Nanobody mutations against a Yersiniaceae DUF4258 protein

The nanobody covered a patch of the target where helices met a short strand, a surface of exposed hydrophobic side chains and open backbone bordered by charged residues. The target was a DUF4258 domain-containing protein from Yersiniaceae, possibly just one domain of it. All structures and binding outcomes here were computational predictions, not experimental measurements.

Target sequence: MDFIPPDNISEFPLRPAAARALLQQLATSHTERIFLSAHVRQRMAERRISLRQILSVLGSRHSRFTEQPHLTPAGDWKLNMLGVAAGERIEVVVVLKRVANDPAALVVTVMIH

Starting nanobody (VHH): QVQLQESGGGLVQAGGSLRLSCAASEHDFGIFVYGWFRQAPGKEREFVAAIQWDFGDTYYADSVKGRFTISRDNAKRTQYLQMSSLKPEDTAVYYCAANRALGISSRPESYDYWGQGTQVTVSS

In silico complex, binder last:
């Protein structure tokens, strides 16, 4: 279960292709590096969104940015991915943390369209 | 706040079996991983087994694979470690642990919640 980040993930600014590659890797092979906020857990229960749907959106090459990665004041990278999973159009808001070393992803909200 | 409580430890002969239980004080939908670690005197805490609660996926340390089985009972908010073919080197304090990551980690620093531990002693 060794994690080897994408080659271009340490470049500044973080490019959308590098952010997508990192998210795809985390969602498919390194879910121990993905966390949900309390808000997301509540939203999933209210909207009946499953973990599998969230991971599918993050890991699919067919999901699209609705907000490209942008730097936050905390030094993290925030982005929005929109995709279809199990017949639902789902937008997932993600903060990528420690991208240059020991990357992790925090899902901060989810929306149904 | 969730609290973890282990039970089922004790003294057992080599080759024997023992089942450990870990009960959670409350249901927390945000905890996705439960696991077991163990620590023998003078050694570092080591990973034993873990289960991803939603998907049921399991992962075992090589030293226990084929002998130990982790399982869950969602209605009782309890996870179990069935230990079989026990060896003296399985002697340790066993700790139940939990974390909020979506996937299993074998690293103790990934776990946010810990039980108090239960002693397992395997005599020859």
């Amino acid at each position: 279960m060794d994690f080897i980040p994408p080659d271009n993930i340490s470049e500044f600014p973080l490019r959308p292709a590098a952010a997508r590659a990192l998210l795809q890797q985390l969602a498919t092979s390194h879910t121990e590096r993905i966390f949900l906020s309390a808000h997301v857990r509540q939203r999933m229960a209210e909207r009946r969104i499953s973990l599998r749907q969230i991971l599918s959106v993050l890991g699919s090459r067919h999901s699209r940015f609705t907000e490209q990665p942008h730097l936050t004041p905390a030094g993290d990278w925030k982005l929005n991915m929109l995709g279809v999973a199990a017949g639902e159009r789902i937008e997932v808001v993600v903060v990528l943390k420690r991208v240059a070393n020991d990357p992790a992803a925090l899902v901060v909200t989810v929306m149904i369209h | 706040q969730v609290q973890l409580q282990e039970s089922g430890g004790g003294l057992v002969q080599a080759g024997g079996s023992l089942r450990l239980s870990c009960a959670a004080s409350e249901h927390d939908f945000g905890i996705f991983v439960y696991g077991w670690f163990r620590q023998a005197p003078g050694k570092e805490r080591e990973f034993v087994a873990a289960i991803q609660w939603d998907f049921g996926d399991t992962y075992y340390a090589d030293s226990v694979k084929g002998r130990f089985t982790i399982s869950r009972d969602n209605a009782k908010r309890t996870q179990y470690l069935q230990m079989s073919s026990l060896k003296p080197e399985d002697t340790a304090v066993y700790y139940c642990a939990a974390n909020r990551a979506l996937g299993i980690s074998s690293r103790p620093e990934s776990y946010d919640y810990w039980g108090q531990g239960t002693q397992v002693t395997v005599s020859s």

Numbering ran sequentially along each chain, not by an antibody scheme. At the start, the binder's F32 (CDR1), D54 and F55 (CDR2) and L102 (CDR3) gathered around target L51, while the CDR3 backbone hydrogen-bonded to target T31 and I34. Each round mutated the working design, the best so far, and was compared with it.

Round 1 introduced F32L in CDR1 and G103Q in CDR3, and the calculation strongly disfavored the pair. F32 had rested on target L36 and L51, and G103 had formed a backbone hydrogen bond with target T31. The variant could not be placed reliably. Leucine offers less surface than a ring, and glutamine restricts the backbone more than glycine, so either could have been responsible.

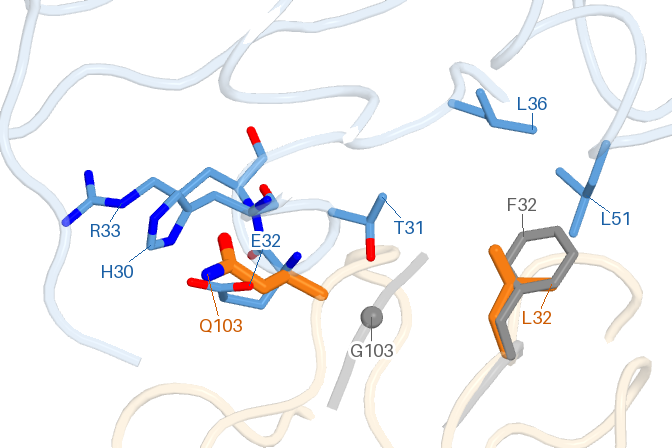
F32L and G103Q laid onto the earlier pose near target T31, L36 and L51, with old side chains gray, new ones orange and target residues blue. Here and below, any dashes link polar atoms that lie close in one sampled model; some don't hold up in repeat predictions, and the text doesn't count them.

Round 2, D54E in CDR2 with I104F in CDR3, scored far below the working design. D54 had lain against target L51, whereas I104 only grazed target E32. Both replacements were larger and may have been hard to accommodate, but no dependable binding geometry emerged to show this.

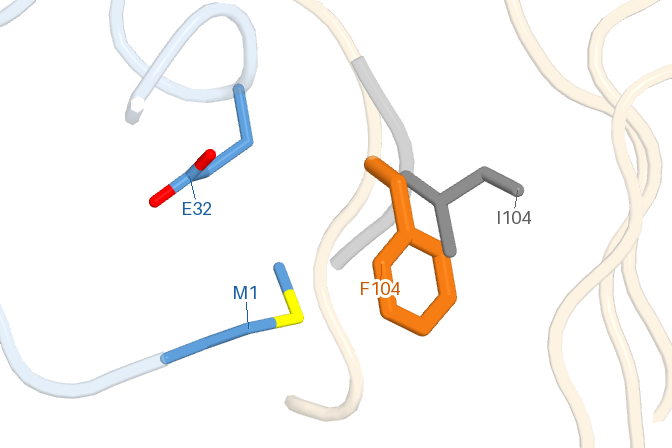
I104F overlaid on the earlier pose, with target M1 and E32.

In round 3, F32W and R100W together were expected to hurt badly. Removing the binder's R100 from CDR3 took a positive charge away from target R41, which might have seemed useful. However, tryptophan is bulky, both there and where F32 had met target L36 and L51. Crowding was plausible, though the variant's position was too uncertain to tell.

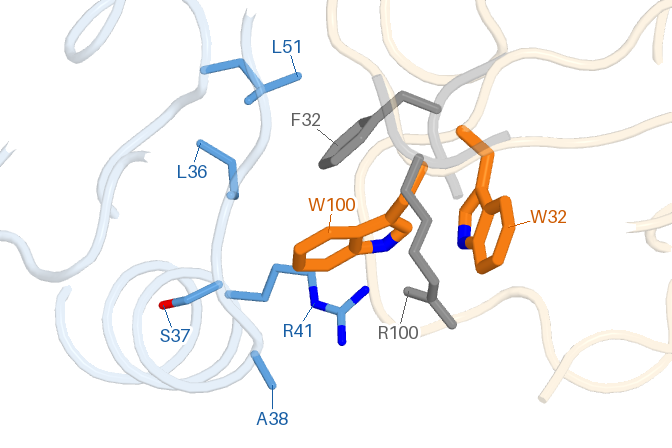
R100W and F32W superposed on the earlier pose near target L36, R41 and L51.

Round 4 tested I104K alone, which was heavily disfavored. Lysine might have paired with the acidic target E32, which I104 had brushed, yet the model found no convincing placement. So light a contact did not explain the loss; the isoleucine may have been supporting the shape of CDR3.

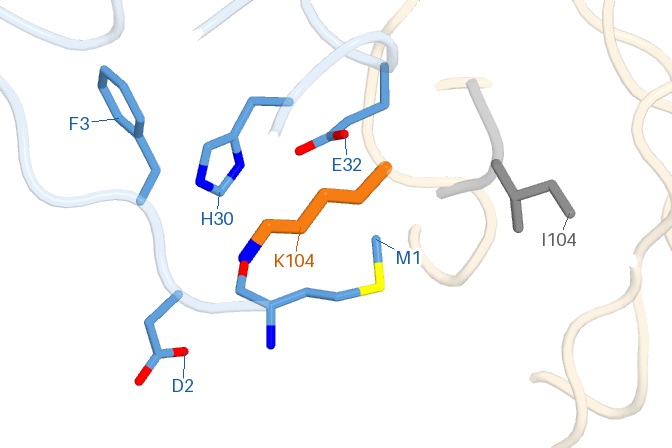
I104K laid onto the earlier pose, with target D2, H30 and E32.

Round 5 combined F29S, F55L and L102V, one in each CDR, and scored above the working design. F29 had only skimmed target R41, whereas S29 hydrogen-bonded to it, including through the backbone. The binder's L55 kept target L51 and R52 but no longer reached target L55. V102 also lost target L55 and the hydrogen bond to T31, while keeping its backbone bond to I34 and its packing against T31, I34, L36 and L51. New polar contacts or a closer fit of smaller side chains could have accounted for the gain. All three mutations were carried forward.

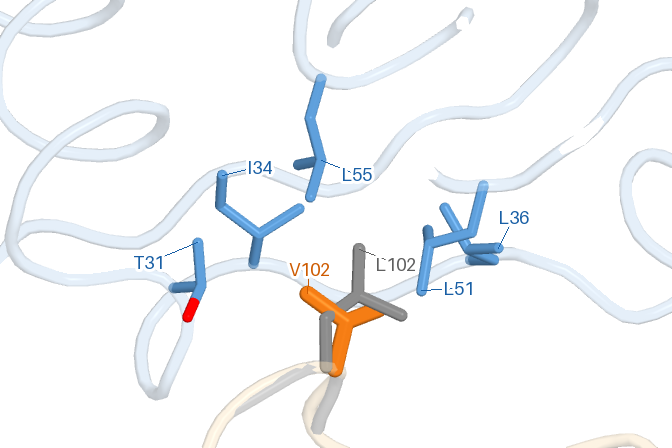
L102V among target T31, I34, L36, L51 and L55.

Round 6 brought D28N in CDR1, L55F and V102F, a set that fell far below the new working design. D28 had made no lasting contact, and phenylalanine at 55 had been accommodated at the start. That made V102F the likeliest suspect, since it put a ring into the space valine filled between target I34, L36 and L51. The variant had no trustworthy pose to confirm this.

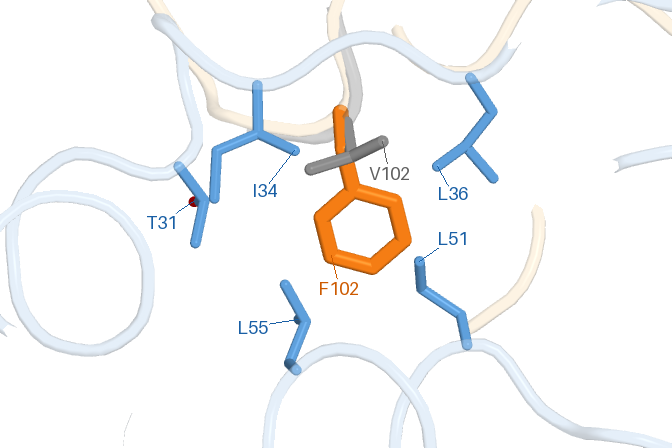
V102F overlaid on the earlier pose, with target I34, L36 and L51.

Round 7, R100K with V102N, was also strongly disfavored by the calculation, which left its binding geometry unresolved. Lysine preserved the charge of R100, which by then lightly touched target F35. Asparagine placed a polar amide where V102 had met target I34, L36 and L51, probably a poor match for those nonpolar side chains.

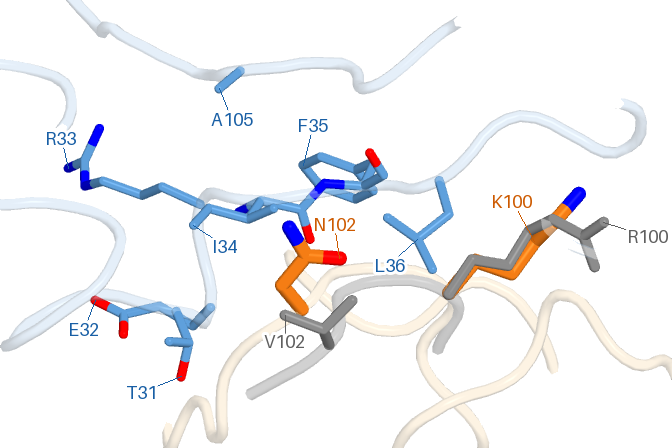
V102N and R100K superposed on the earlier pose near target I34, F35 and L36.

Round 8 paired Q52N with D54E in CDR2 and was expected to hurt. The shorter N52 lost glutamine's faint contact with target L51. E54 reached that leucine, which D54 had not steadily touched in the working design. Bringing an acidic side chain onto a hydrophobic one may have offered little in return.

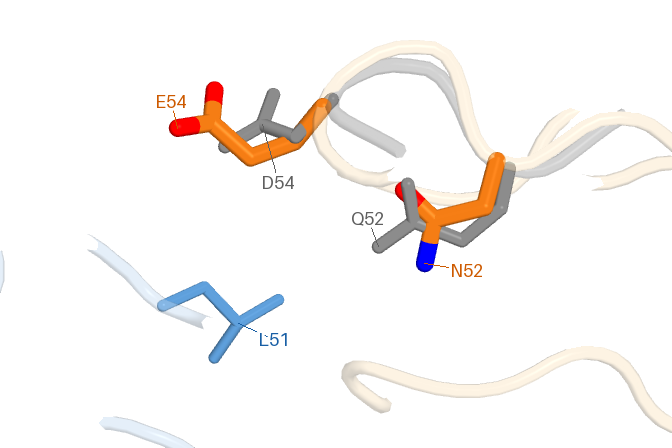
D54E and Q52N beside target L51.

Round 9 made the single mutation F32Y, and the calculation favored it. Tyrosine lay against target L36, R41 and L51 just as phenylalanine had, while the binder's S29 lost its backbone bond to R41. These contacts did not explain the gain, although a ring with a polar tip may suit a spot between leucines and an arginine. Y32 joined the working design.

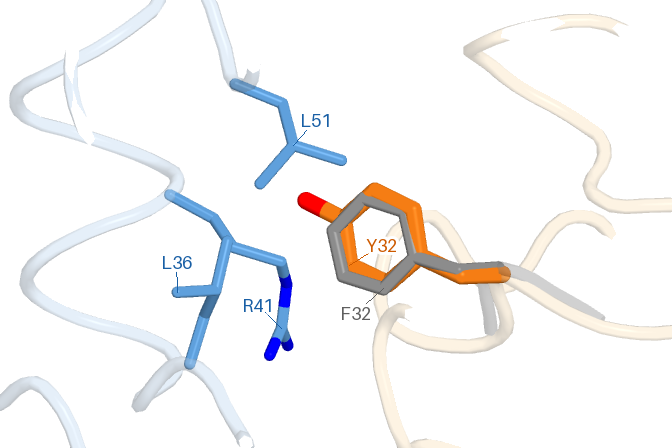
F32Y with target L36, R41 and L51.

Round 10, with Y32S, L55G and V102I, scored far below the working design. S32 hydrogen-bonded to target R41 but gave up the ring's packing, and G55 lost target L51. I102 kept valine's contacts and added target L55. The nanobody shifted, gaining backbone bonds from its S29, G30 and I31 to target R41, while its S105 left target E32. The extra hydrogen bonds apparently could not make up for the lost hydrophobic cover.

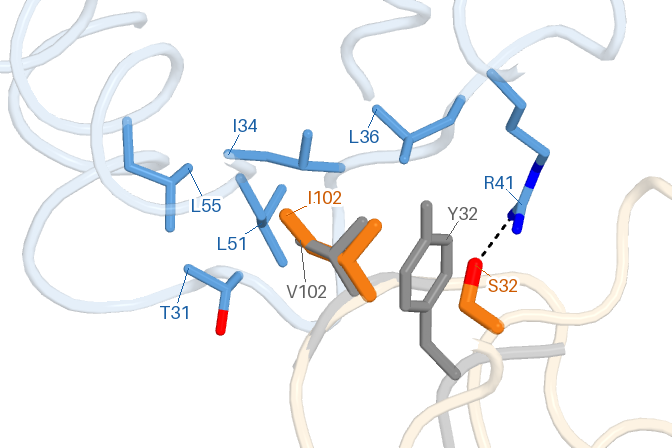
V102I and Y32S with target I34, L36, R41, L51 and L55.

In round 11, L55E, G103L and S105T were expected to hurt considerably. They put a charge where the binder's leucine had covered target L51, added bulk at the glycine bonded to target T31, and branched the serine next to target E32. The model could not settle on a placement, and the three effects could not be separated.

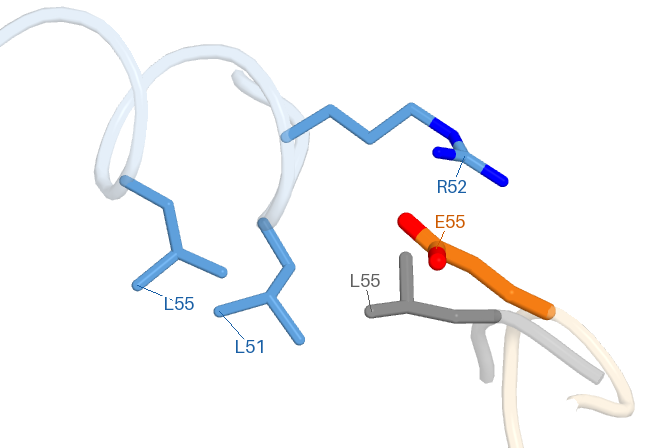
L55E laid onto the earlier pose, with target L51, R52 and L55.

Round 12 tried R100Y by itself, and it was strongly disfavored. The mutation removed the like-charge approach to target R41 and set a ring against target F35. Both changes looked reasonable, so the contacts left the result unexplained. Arginine may have had a role in holding the loop.

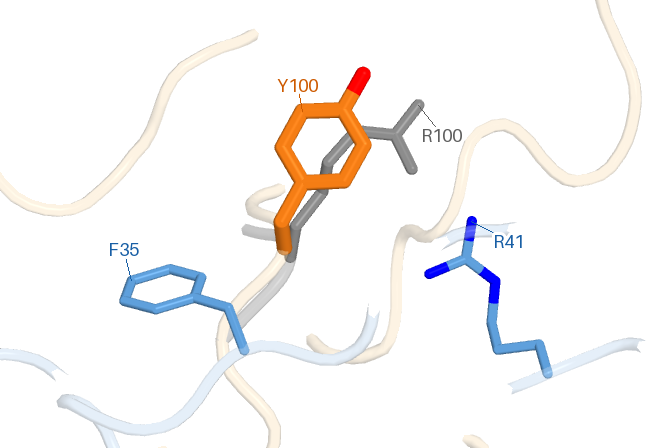
R100Y with target F35 and R41.

Round 13 combined G30N in CDR1 with D54H and L55R, and scored far below the working design, with no reliable placement. G30 and D54 had been in only glancing contact with target R41 and L51, respectively. Arginine at 55 replaced a hydrophobic partner of target L51 and brought positive charge toward target R52, one possible cause.

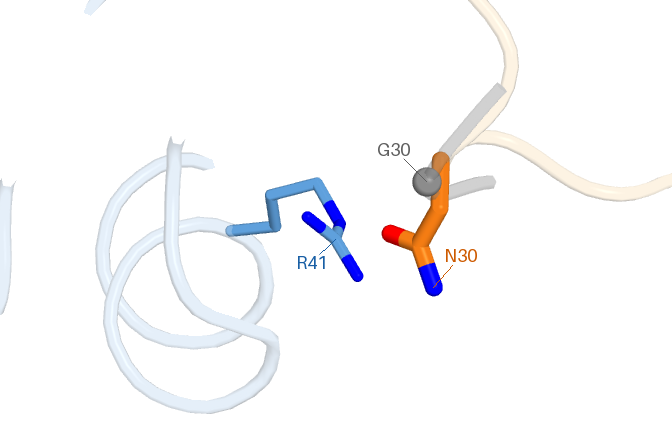
G30N beside target R41.

Round 14 introduced Q52I, D54P and A101G, which the calculation heavily disfavored. Q52 and D54 had just brushed target L51, and A101 in CDR3 had rested against target E32 and F35. Proline could have distorted CDR2, and glycine could have loosened CDR3, but the complex was too uncertain to single out a cause.

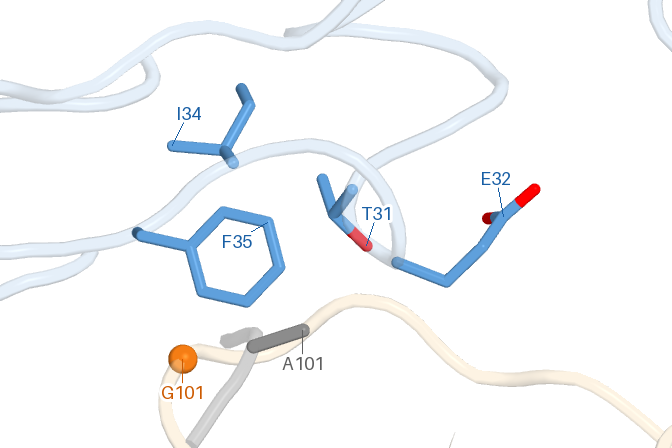
A101G overlaid on the earlier pose, with target E32 and F35.

Y32R and A101N, in round 15, were expected to hurt severely. Arginine replaced the ring covering target L36 and L51 and risked repelling target R41. Asparagine needed more room than alanine beside target E32 and F35. Both explanations remained tentative, as no credible pose was found.

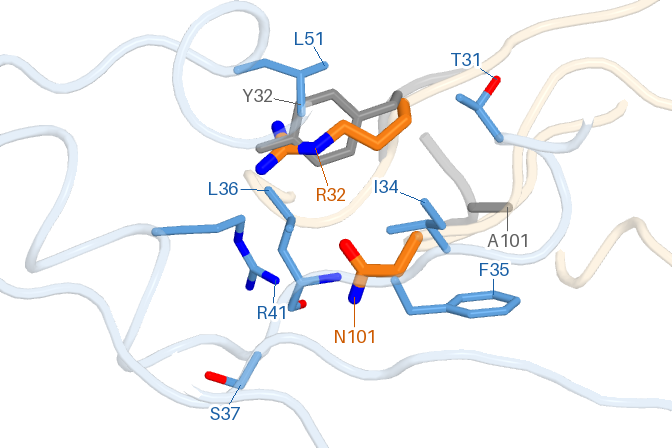
Y32R and A101N superposed on the earlier pose near target F35, L36, R41 and L51.

Round 16 paired W53L in CDR2 with A101G and scored above the working design. Neither residue at 53 made steady contact with the target. G101 only grazed target T31, E32, I34 and F35, but the binder's V102 regained its backbone bond to T31, and D54 settled against target L51. Losing the methyl group may have let CDR3 sit closer, though W53L could have contributed indirectly. The result also suggested that the CDR2 mutations were the trouble in round 14. Both W53L and A101G were kept.

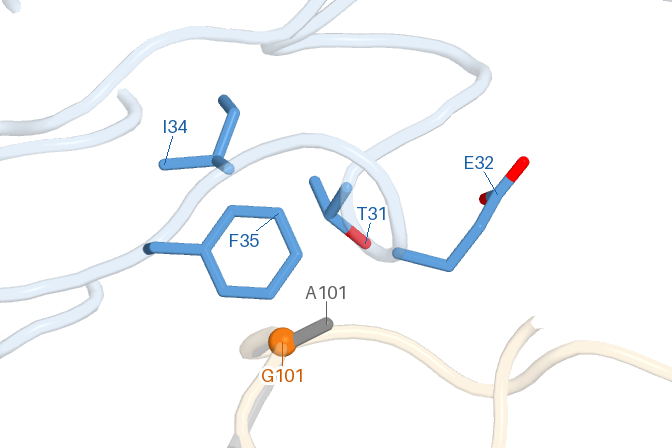
A101G with target T31, E32, I34 and F35.

The round 16 design was the best overall. It carried F29S, F32Y, W53L, F55L, A101G and L102V, and scored far above the start, with a confidently predicted interface.

Final nanobody: QVQLQESGGGLVQAGGSLRLSCAASEHDSGIYVYGWFRQAPGKEREFVAAIQLDLGDTYYADSVKGRFTISRDNAKRTQYLQMSSLKPEDTAVYYCAANRGVGISSRPESYDYWGQGTQVTVSS

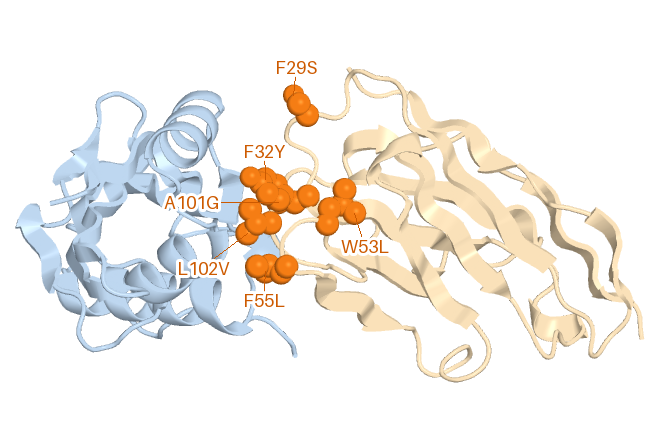
The final complex, with the target pale blue, the binder pale orange and side chains that differ from the start as orange spheres.

The predictions favored a binder that covered target L36 and L51 with moderately sized hydrophobic side chains while bonding to the backbone of T31 and I34. On the binder, that meant a compact aliphatic residue such as valine at 102, flanked by glycines at 101 and 103. It also meant an aromatic ring at 32, preferably tyrosine, against target L36, R41 and L51, and a hydrophobic residue such as leucine at 55, against target L51 and R52. At the edges, binder D54 met target L51, R100 met F35 and S105 met E32. Binder R107 remained near the like-charged target R33, and changing it was never tested.

The calculations argued against small polar or charged replacements at binder positions 32, 55 and 102, and against extra bulk from 101 to 103, although that evidence came from combined mutations. The clearest single warnings were I104K and R100Y: adding a seemingly complementary charge or removing an apparent repulsion sharply worsened predicted binding.